Redesigning a minibinder for a DegV protein

The target is a DegV domain-containing protein from Bacillota.

Target sequence: MDTLADLRDGGMGIDALRGWALDHRLTLHHWFFSTDLTFYVKGGRISKAAGWFGTALKICPLLNMDDTGHLRPRFKIRGKGKVTREIVSKMEKHAEGGLDYSGKCYICHSACYEDARRVADLVEEKFKKLYGKPEIYNIGTTIGAHTGPGTVAMFFFGDKREE

Starting binder: MSDEEIKAEFKKIFEEALALVEEKLASGDTSEESVKEFRAKMDALQDKALAIVREHGLDDVTDPHFLLAMNYMAKMAYLEFIAVDGDDDDQ

All structures here were modelled rather than measured, so every effect on binding is a prediction.

Once Glu22 was changed to Trp and Ile82 to Ser, the binder's predicted interaction with the target was severely undermined. In the first helix, Trp22 lay against the target's Arg45 and Ile46 but could not keep glutamate's salt bridge to Arg45. In the third, Ser82 traded the target's Tyr40 for Trp52. Losing a charge pair and a hydrophobic side chain may both have hurt. The starting design remained the template.

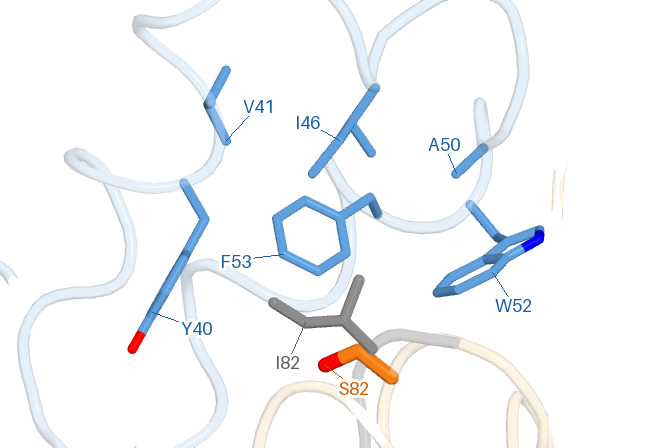
Ile82 to Ser near the target's Tyr40 and Trp52, with the old side chain gray, the new one orange and target residues blue. Throughout, dashed lines are the polar contacts of just the one model drawn; some don't hold up in repeat predictions, and the text doesn't count them.

The variant with Val21 to Ile and Glu80 to Gln, set against the template, was a weaker predicted binder. Ile21 only grazed the target's Ile46, where valine had packed. Neutral Gln80, in the third helix, lost both the salt bridge to the target's Arg72 and the contact with Pro73, a plausible cause of the decline. Neither replacement was kept.

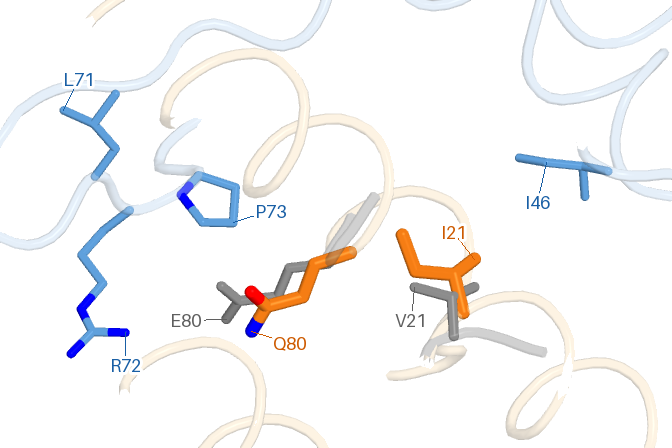
Glu80 to Gln and Val21 to Ile, with the target's Ile46, Arg72 and Pro73.

Replacing Asp59 with Glu and Ala77 with Trp rendered the binder less potent in the model. Loop residue 59 stayed at the fringe. Trp77 kept alanine's contacts with the target's Leu63 and Leu71, added Pro73 and hydrogen bonded to the Leu71 backbone. But the binder shifted and Glu22 lost its salt bridge, suggesting that the ring needed more room than was available. The template stood.

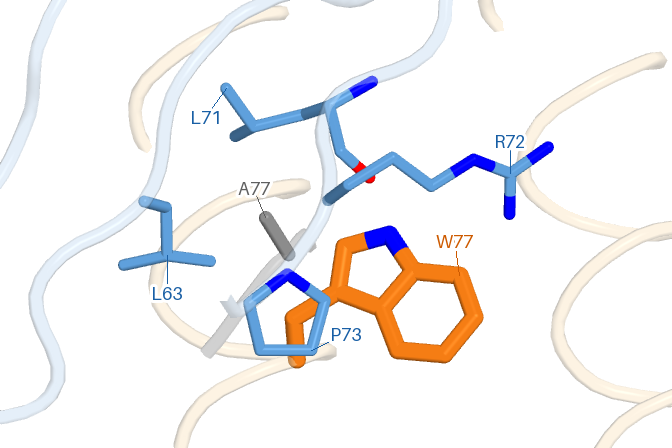
Ala77 to Trp among the target's Leu63, Leu71 and Pro73.

The next variant, Leu25 to Val with Asn71 to Ser, probably bound about as well as the template, by prediction, and was set aside. Residue 25, in the first helix, hardly reached the target in either form. In the third helix, Ser71 retained the target's Ile139 but lost Thr147, a contact that seemed to matter little for asparagine.

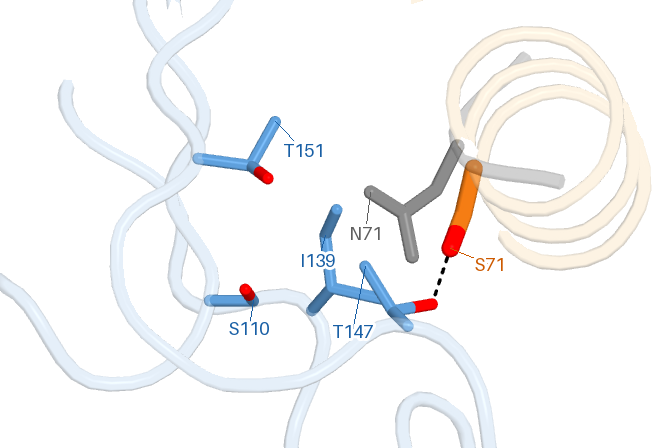
Asn71 to Ser beside the target's Ile139 and Thr147.

With Asp59 changed to Thr, Tyr78 to Ala and Gly86 to Ala, the computed interaction was preserved. Tyr78 had reached from the third helix to the target's Phe33, Ser34, Tyr40, Pro61 and Leu63, with backbone hydrogen bonds to the first two. Alanine kept only Pro61. Neither new loop residue held a steady contact. The tyrosine was apparently dispensable, though new packing elsewhere may have compensated. Nothing was carried forward.

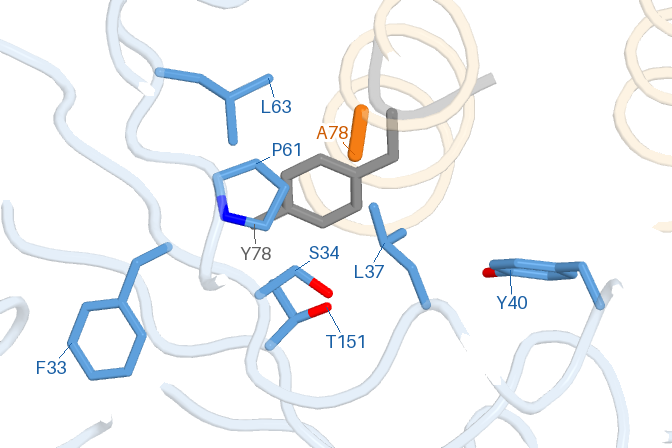
Tyr78 to Ala, with the target's Phe33, Ser34, Tyr40, Pro61 and Leu63.

Compared with the template, the Leu67 to Gln and Asn71 to Asp variant was a stronger predicted binder. Both sites lie in the third helix. Gln67 kept the target's Cys108 and exchanged Phe155 for Tyr137. Asp71 still touched the target's Ile139 and Thr147 and gained a hydrogen bond to the latter. A carboxylate is a good acceptor for threonine's hydroxyl, which may have helped. This pair became the new template.

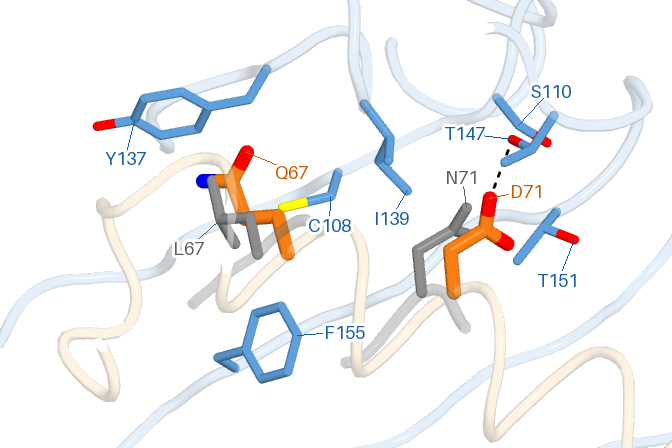
Asn71 to Asp and Leu67 to Gln, with the target's Cys108, Tyr137, Ile139 and Thr147.

Changing Val21 to Ala and Val61 to Leu left the binder neither more nor less potent in the model. Ala21 drew back from the target's Ile46, but the binder's Glu22 and Leu25 took up that surface. Loop residue Leu61 kept the target's Tyr106 and swapped Phe155 for Leu28. These looked like even hydrophobic trades, and the template was unchanged.

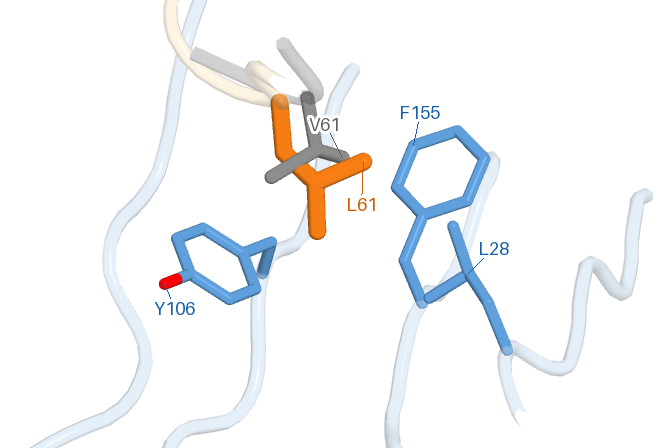
Val61 to Leu by the target's Leu28, Tyr106 and Phe155.

A variant combining Val21 to Ile with Asp71 to Ile was predicted to bind better. Ile21 added the target's Trp52 to its Ile46 contact. Ile71 gave up the hydrogen bond to the target's Thr147 and settled among Cys108, Ile139, Ile143 and Thr151. This largely nonpolar patch plausibly suited isoleucine better than a charge, although the binder also shifted and made new contacts through its first helix. Both replacements entered the template.

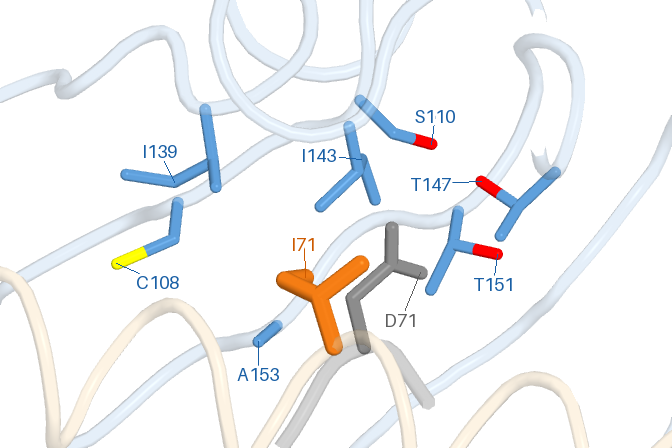
Asp71 to Ile amid the target's Cys108, Ile139, Ile143 and Thr151.

Once Gln67 became Trp, Tyr78 became Leu and Phe81 became Trp, the modelled interaction was weakened. Neither tryptophan found a new partner along the third helix's track: Trp67 still met the target's Cys108, Tyr137 and Ile139, and Trp81 its Pro61, Pro73 and Lys76. Leu78 traded the target's Leu37 for Leu63. The added bulk may have disturbed the fit, since the binder's Phe14 and Val61 each lost a contact. All three were dropped.

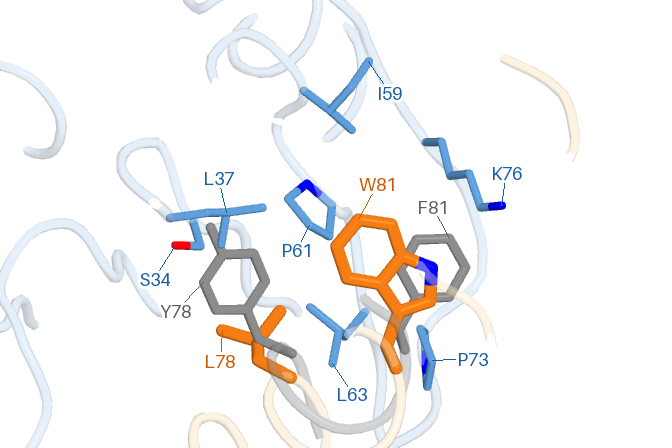
Tyr78 to Leu and Phe81 to Trp, with the target's Leu37, Pro61, Leu63, Pro73 and Lys76.

Set against the template, the variant with Phe66 to Tyr, Lys75 to Ile and Tyr78 to Ala was a stronger binder in the prediction. Residue 66 left the target's Phe155 and, with its new hydroxyl, hydrogen bonded to Arg25 and His30. Ile75 gave up lysine's hydrogen bonds to the target's Ser110, Thr151 and Gly148, and packed against Tyr40, Thr147 and Thr151. Ala78 kept the target's Leu37 and Pro61. Avoiding a partly buried charge may have helped, but the credit could not be divided. All three third-helix replacements joined the template.

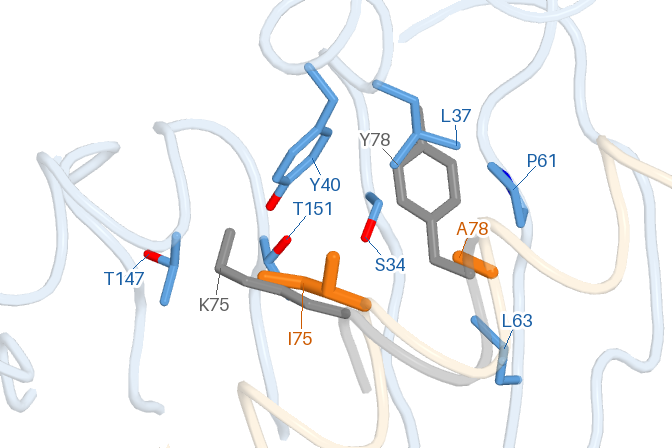
Lys75 to Ile and Tyr78 to Ala, with the target's Leu37, Tyr40, Pro61, Thr147 and Thr151.

Glu22 to Met together with Asp59 to Glu made the binder's predicted potency no higher or lower. Met22 lost glutamate's hydrogen bonds to the target's Ser47, while the longer Glu59 formed a salt bridge with the target's Arg25. One polar link perhaps offset the other, and the template stayed as it was.

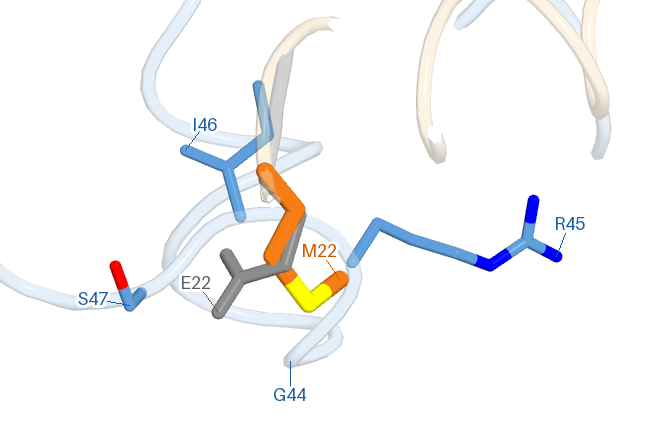
Glu22 to Met near the target's Arg45, Ile46 and Ser47.

The Ala83 to Ile and Asp87 to Gln variant probably bound about equally in the model and was not adopted. Ile83, late in the third helix, packed on the target's Trp52, which alanine had only brushed, but the binder's Leu79 lost that same ring. In the tail, Gln87 added a backbone hydrogen bond to the target's Lys76. Contacts at this edge seemed to bring little net gain.

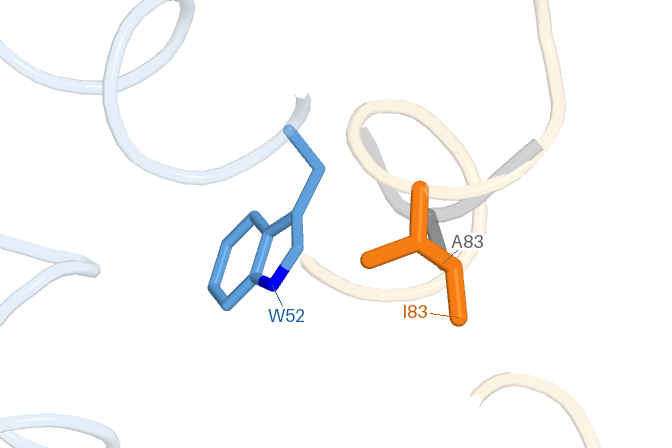
Ala83 to Ile beside the target's Trp52.

After Asp59 and Asp87 were both replaced with Leu, the predicted interaction held at the template's level. Leu59 reached the target's Leu22 and made a backbone hydrogen bond to Arg25, while Leu87 found no lasting partner. Having now accepted acidic, polar and hydrophobic residues, position 59 appeared permissive. Both aspartates were retained.

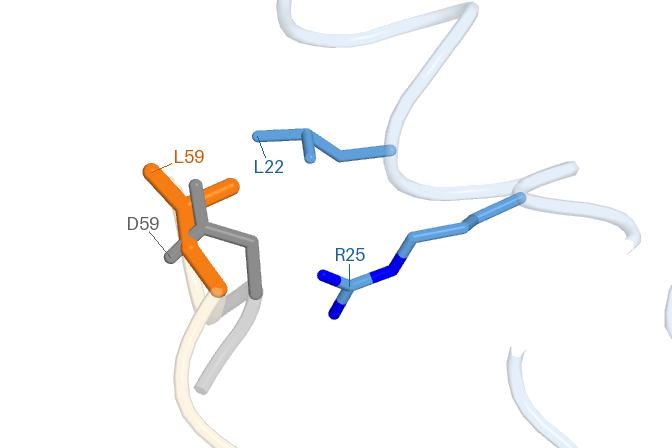
Asp59 to Leu with the target's Leu22 and Arg25.

The variant carrying Phe14 to Asp, Ala74 to Glu and Ala83 to Glu was a far weaker predicted binder than the template. Asp14 lost the first helix's aromatic packing against the target's Tyr40 and His146. Glu74 hydrogen bonded to the target's Ser34 and Thr151, but put a charge against Phe32 and Leu63. Glu83 stayed peripheral, and the binder shifted. The lost ring and the buried acid were both likely culprits, and the variant was discarded.

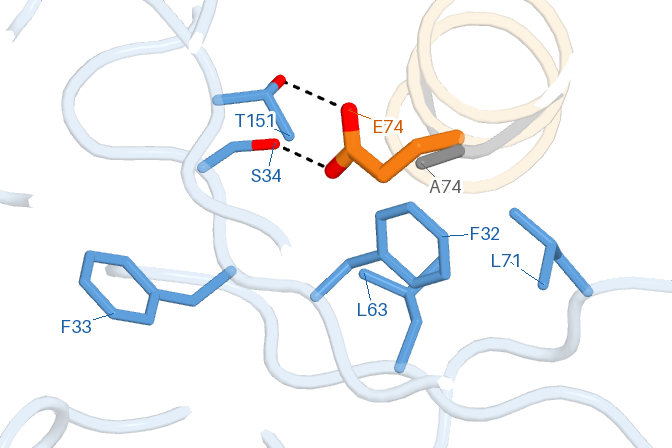
Ala74 to Glu among the target's Phe32, Ser34, Leu63 and Thr151.

Two first-helix replacements, Lys11 to Tyr and Leu18 to Asp, lowered the binder's computed potency and were not kept. Tyr11 retained the target's His146 and added packing and a backbone hydrogen bond at Ile143. Asp18 exchanged leucine's packing on the target's Tyr40 and Arg45 for a salt bridge to Arg45, while the binder's Glu15 lost its own. A relocated salt bridge probably could not repay the lost hydrophobic contact.

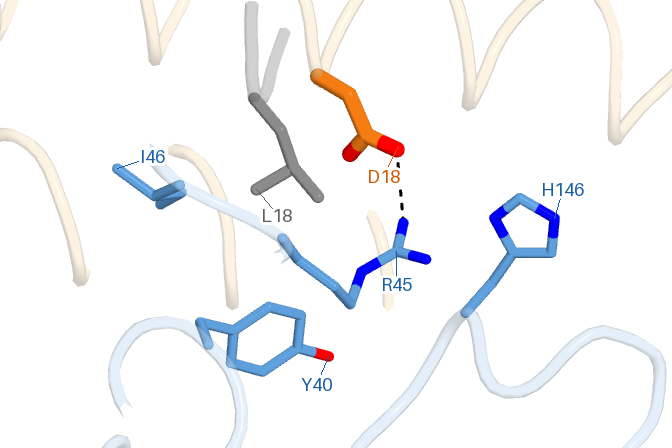
Leu18 to Asp by the target's Tyr40 and Arg45.

With Ile21 returned to Val and Arg54 changed to Gln, the binder was expected to bind about equally. Val21 packed on the target's Ile46, which isoleucine by now only skimmed. Residue 54, in the second helix, lost a marginal contact with the target's Leu22. The template stood, and the result hinted that position 71 had mattered more than 21 in their earlier joint gain.

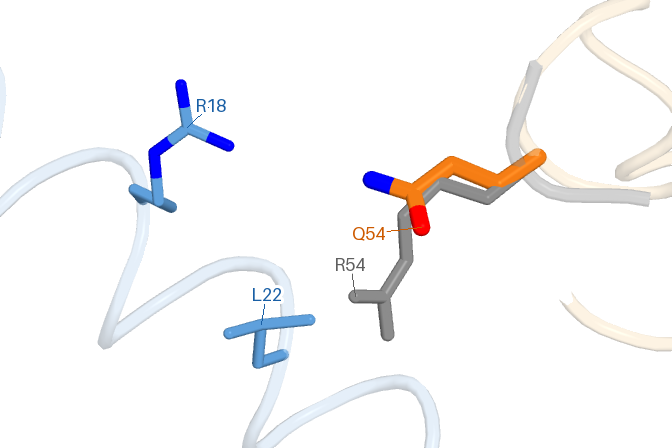
Arg54 to Gln near the target's Arg18 and Leu22.

Once Phe14 was changed to Trp, Met70 to Phe and Ile82 to Asp, the predicted interaction deteriorated sharply, and the model could not place the binder reliably. In the template, Met70 had fitted among the target's His30, Phe32, Met65 and Phe155, and Ile82 among Trp52, Thr55, Ala56, Ile59 and Pro61. Crowding at 14 or 70, or a charge at 82, could have been responsible, but there were no dependable new contacts to tell. None was retained.

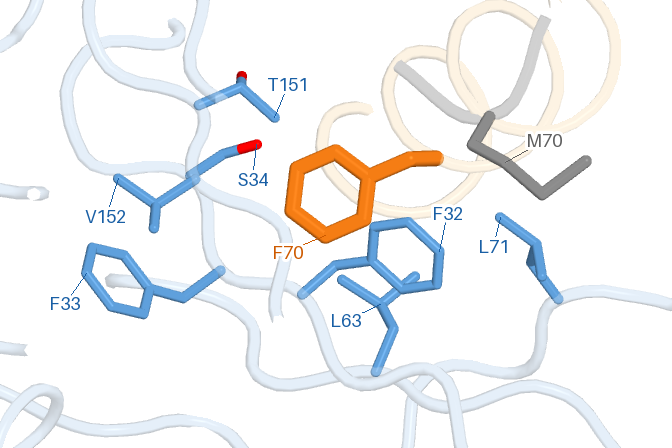
Met70 to Phe, laid onto the template's pose, near the target's Phe32, Leu63 and Leu71.

Relative to the template, the Lys11 to Leu and Leu79 to Val variant was an equivalent predicted binder, and was passed over. Leu11 lost the target's His146. The shorter Val79, in the third helix, kept the target's Tyr40 and Ile46 but no longer reached Leu37 or Trp52. New contacts from the binder's Asp43 and Asp47 to the target's His70 may have made up the difference.

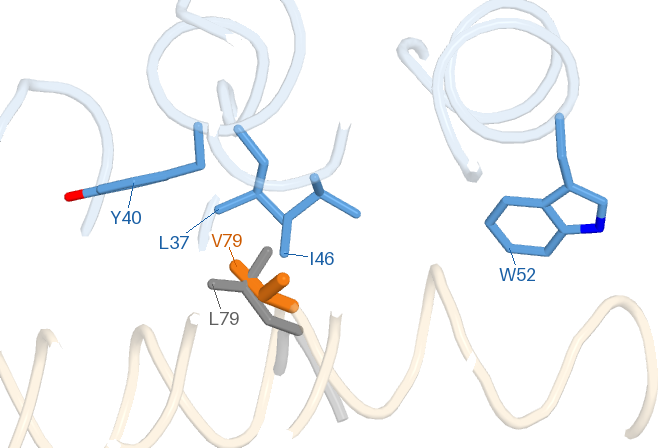
Leu79 to Val with the target's Leu37, Tyr40, Ile46 and Trp52.

The best design was therefore the template carrying Ile21, Tyr66, Gln67, Ile71, Ile75 and Ala78. It was predicted to bind far better than the start, with a confidently modelled interface.

Final binder: MSDEEIKAEFKKIFEEALALIEEKLASGDTSEESVKEFRAKMDALQDKALAIVREHGLDDVTDPHYQLAMIYMAIMAALEFIAVDGDDDDQ

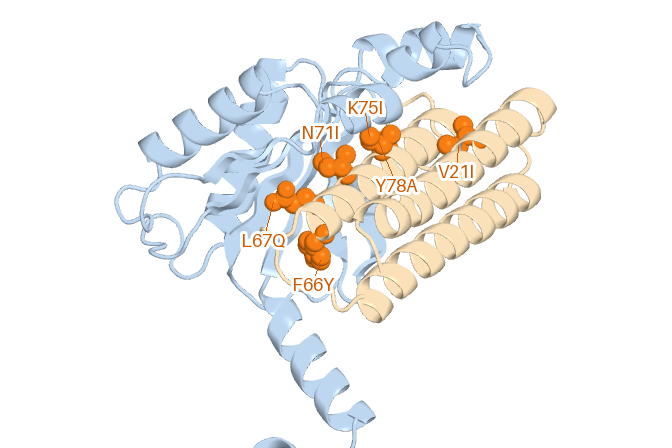
The final complex, with the target pale blue, the binder pale orange and side chains that differ from the start as orange spheres.

The predictions favored a mostly hydrophobic third helix as the core of the interface. That meant Met70 against the target's Phe32, Ile71 and Ile75 around its Ile139, Thr147 and Thr151, and Leu79, Phe81 and Ile82 across its Trp52 and Pro61 region. Alanine suited binder positions 74, 77 and 78. In the first helix, the favored designs kept Phe14 and Leu18 on the target's Tyr40.

Polar groups were favored around that core: Tyr66 toward the target's Arg25 and His30, Gln67 by its Tyr137, and Glu15, Asp43 and Asp85 opposite its Arg45, Arg72 and Lys76. Binder positions 21, 59 and 87 looked flexible. The predictions disfavored variants with acids at 14, 18, 74 or 82, with serine at 82 or glutamine at 80, and every variant that introduced a tryptophan. Since replacements always came in groups, these preferences remain inferences about the individual positions.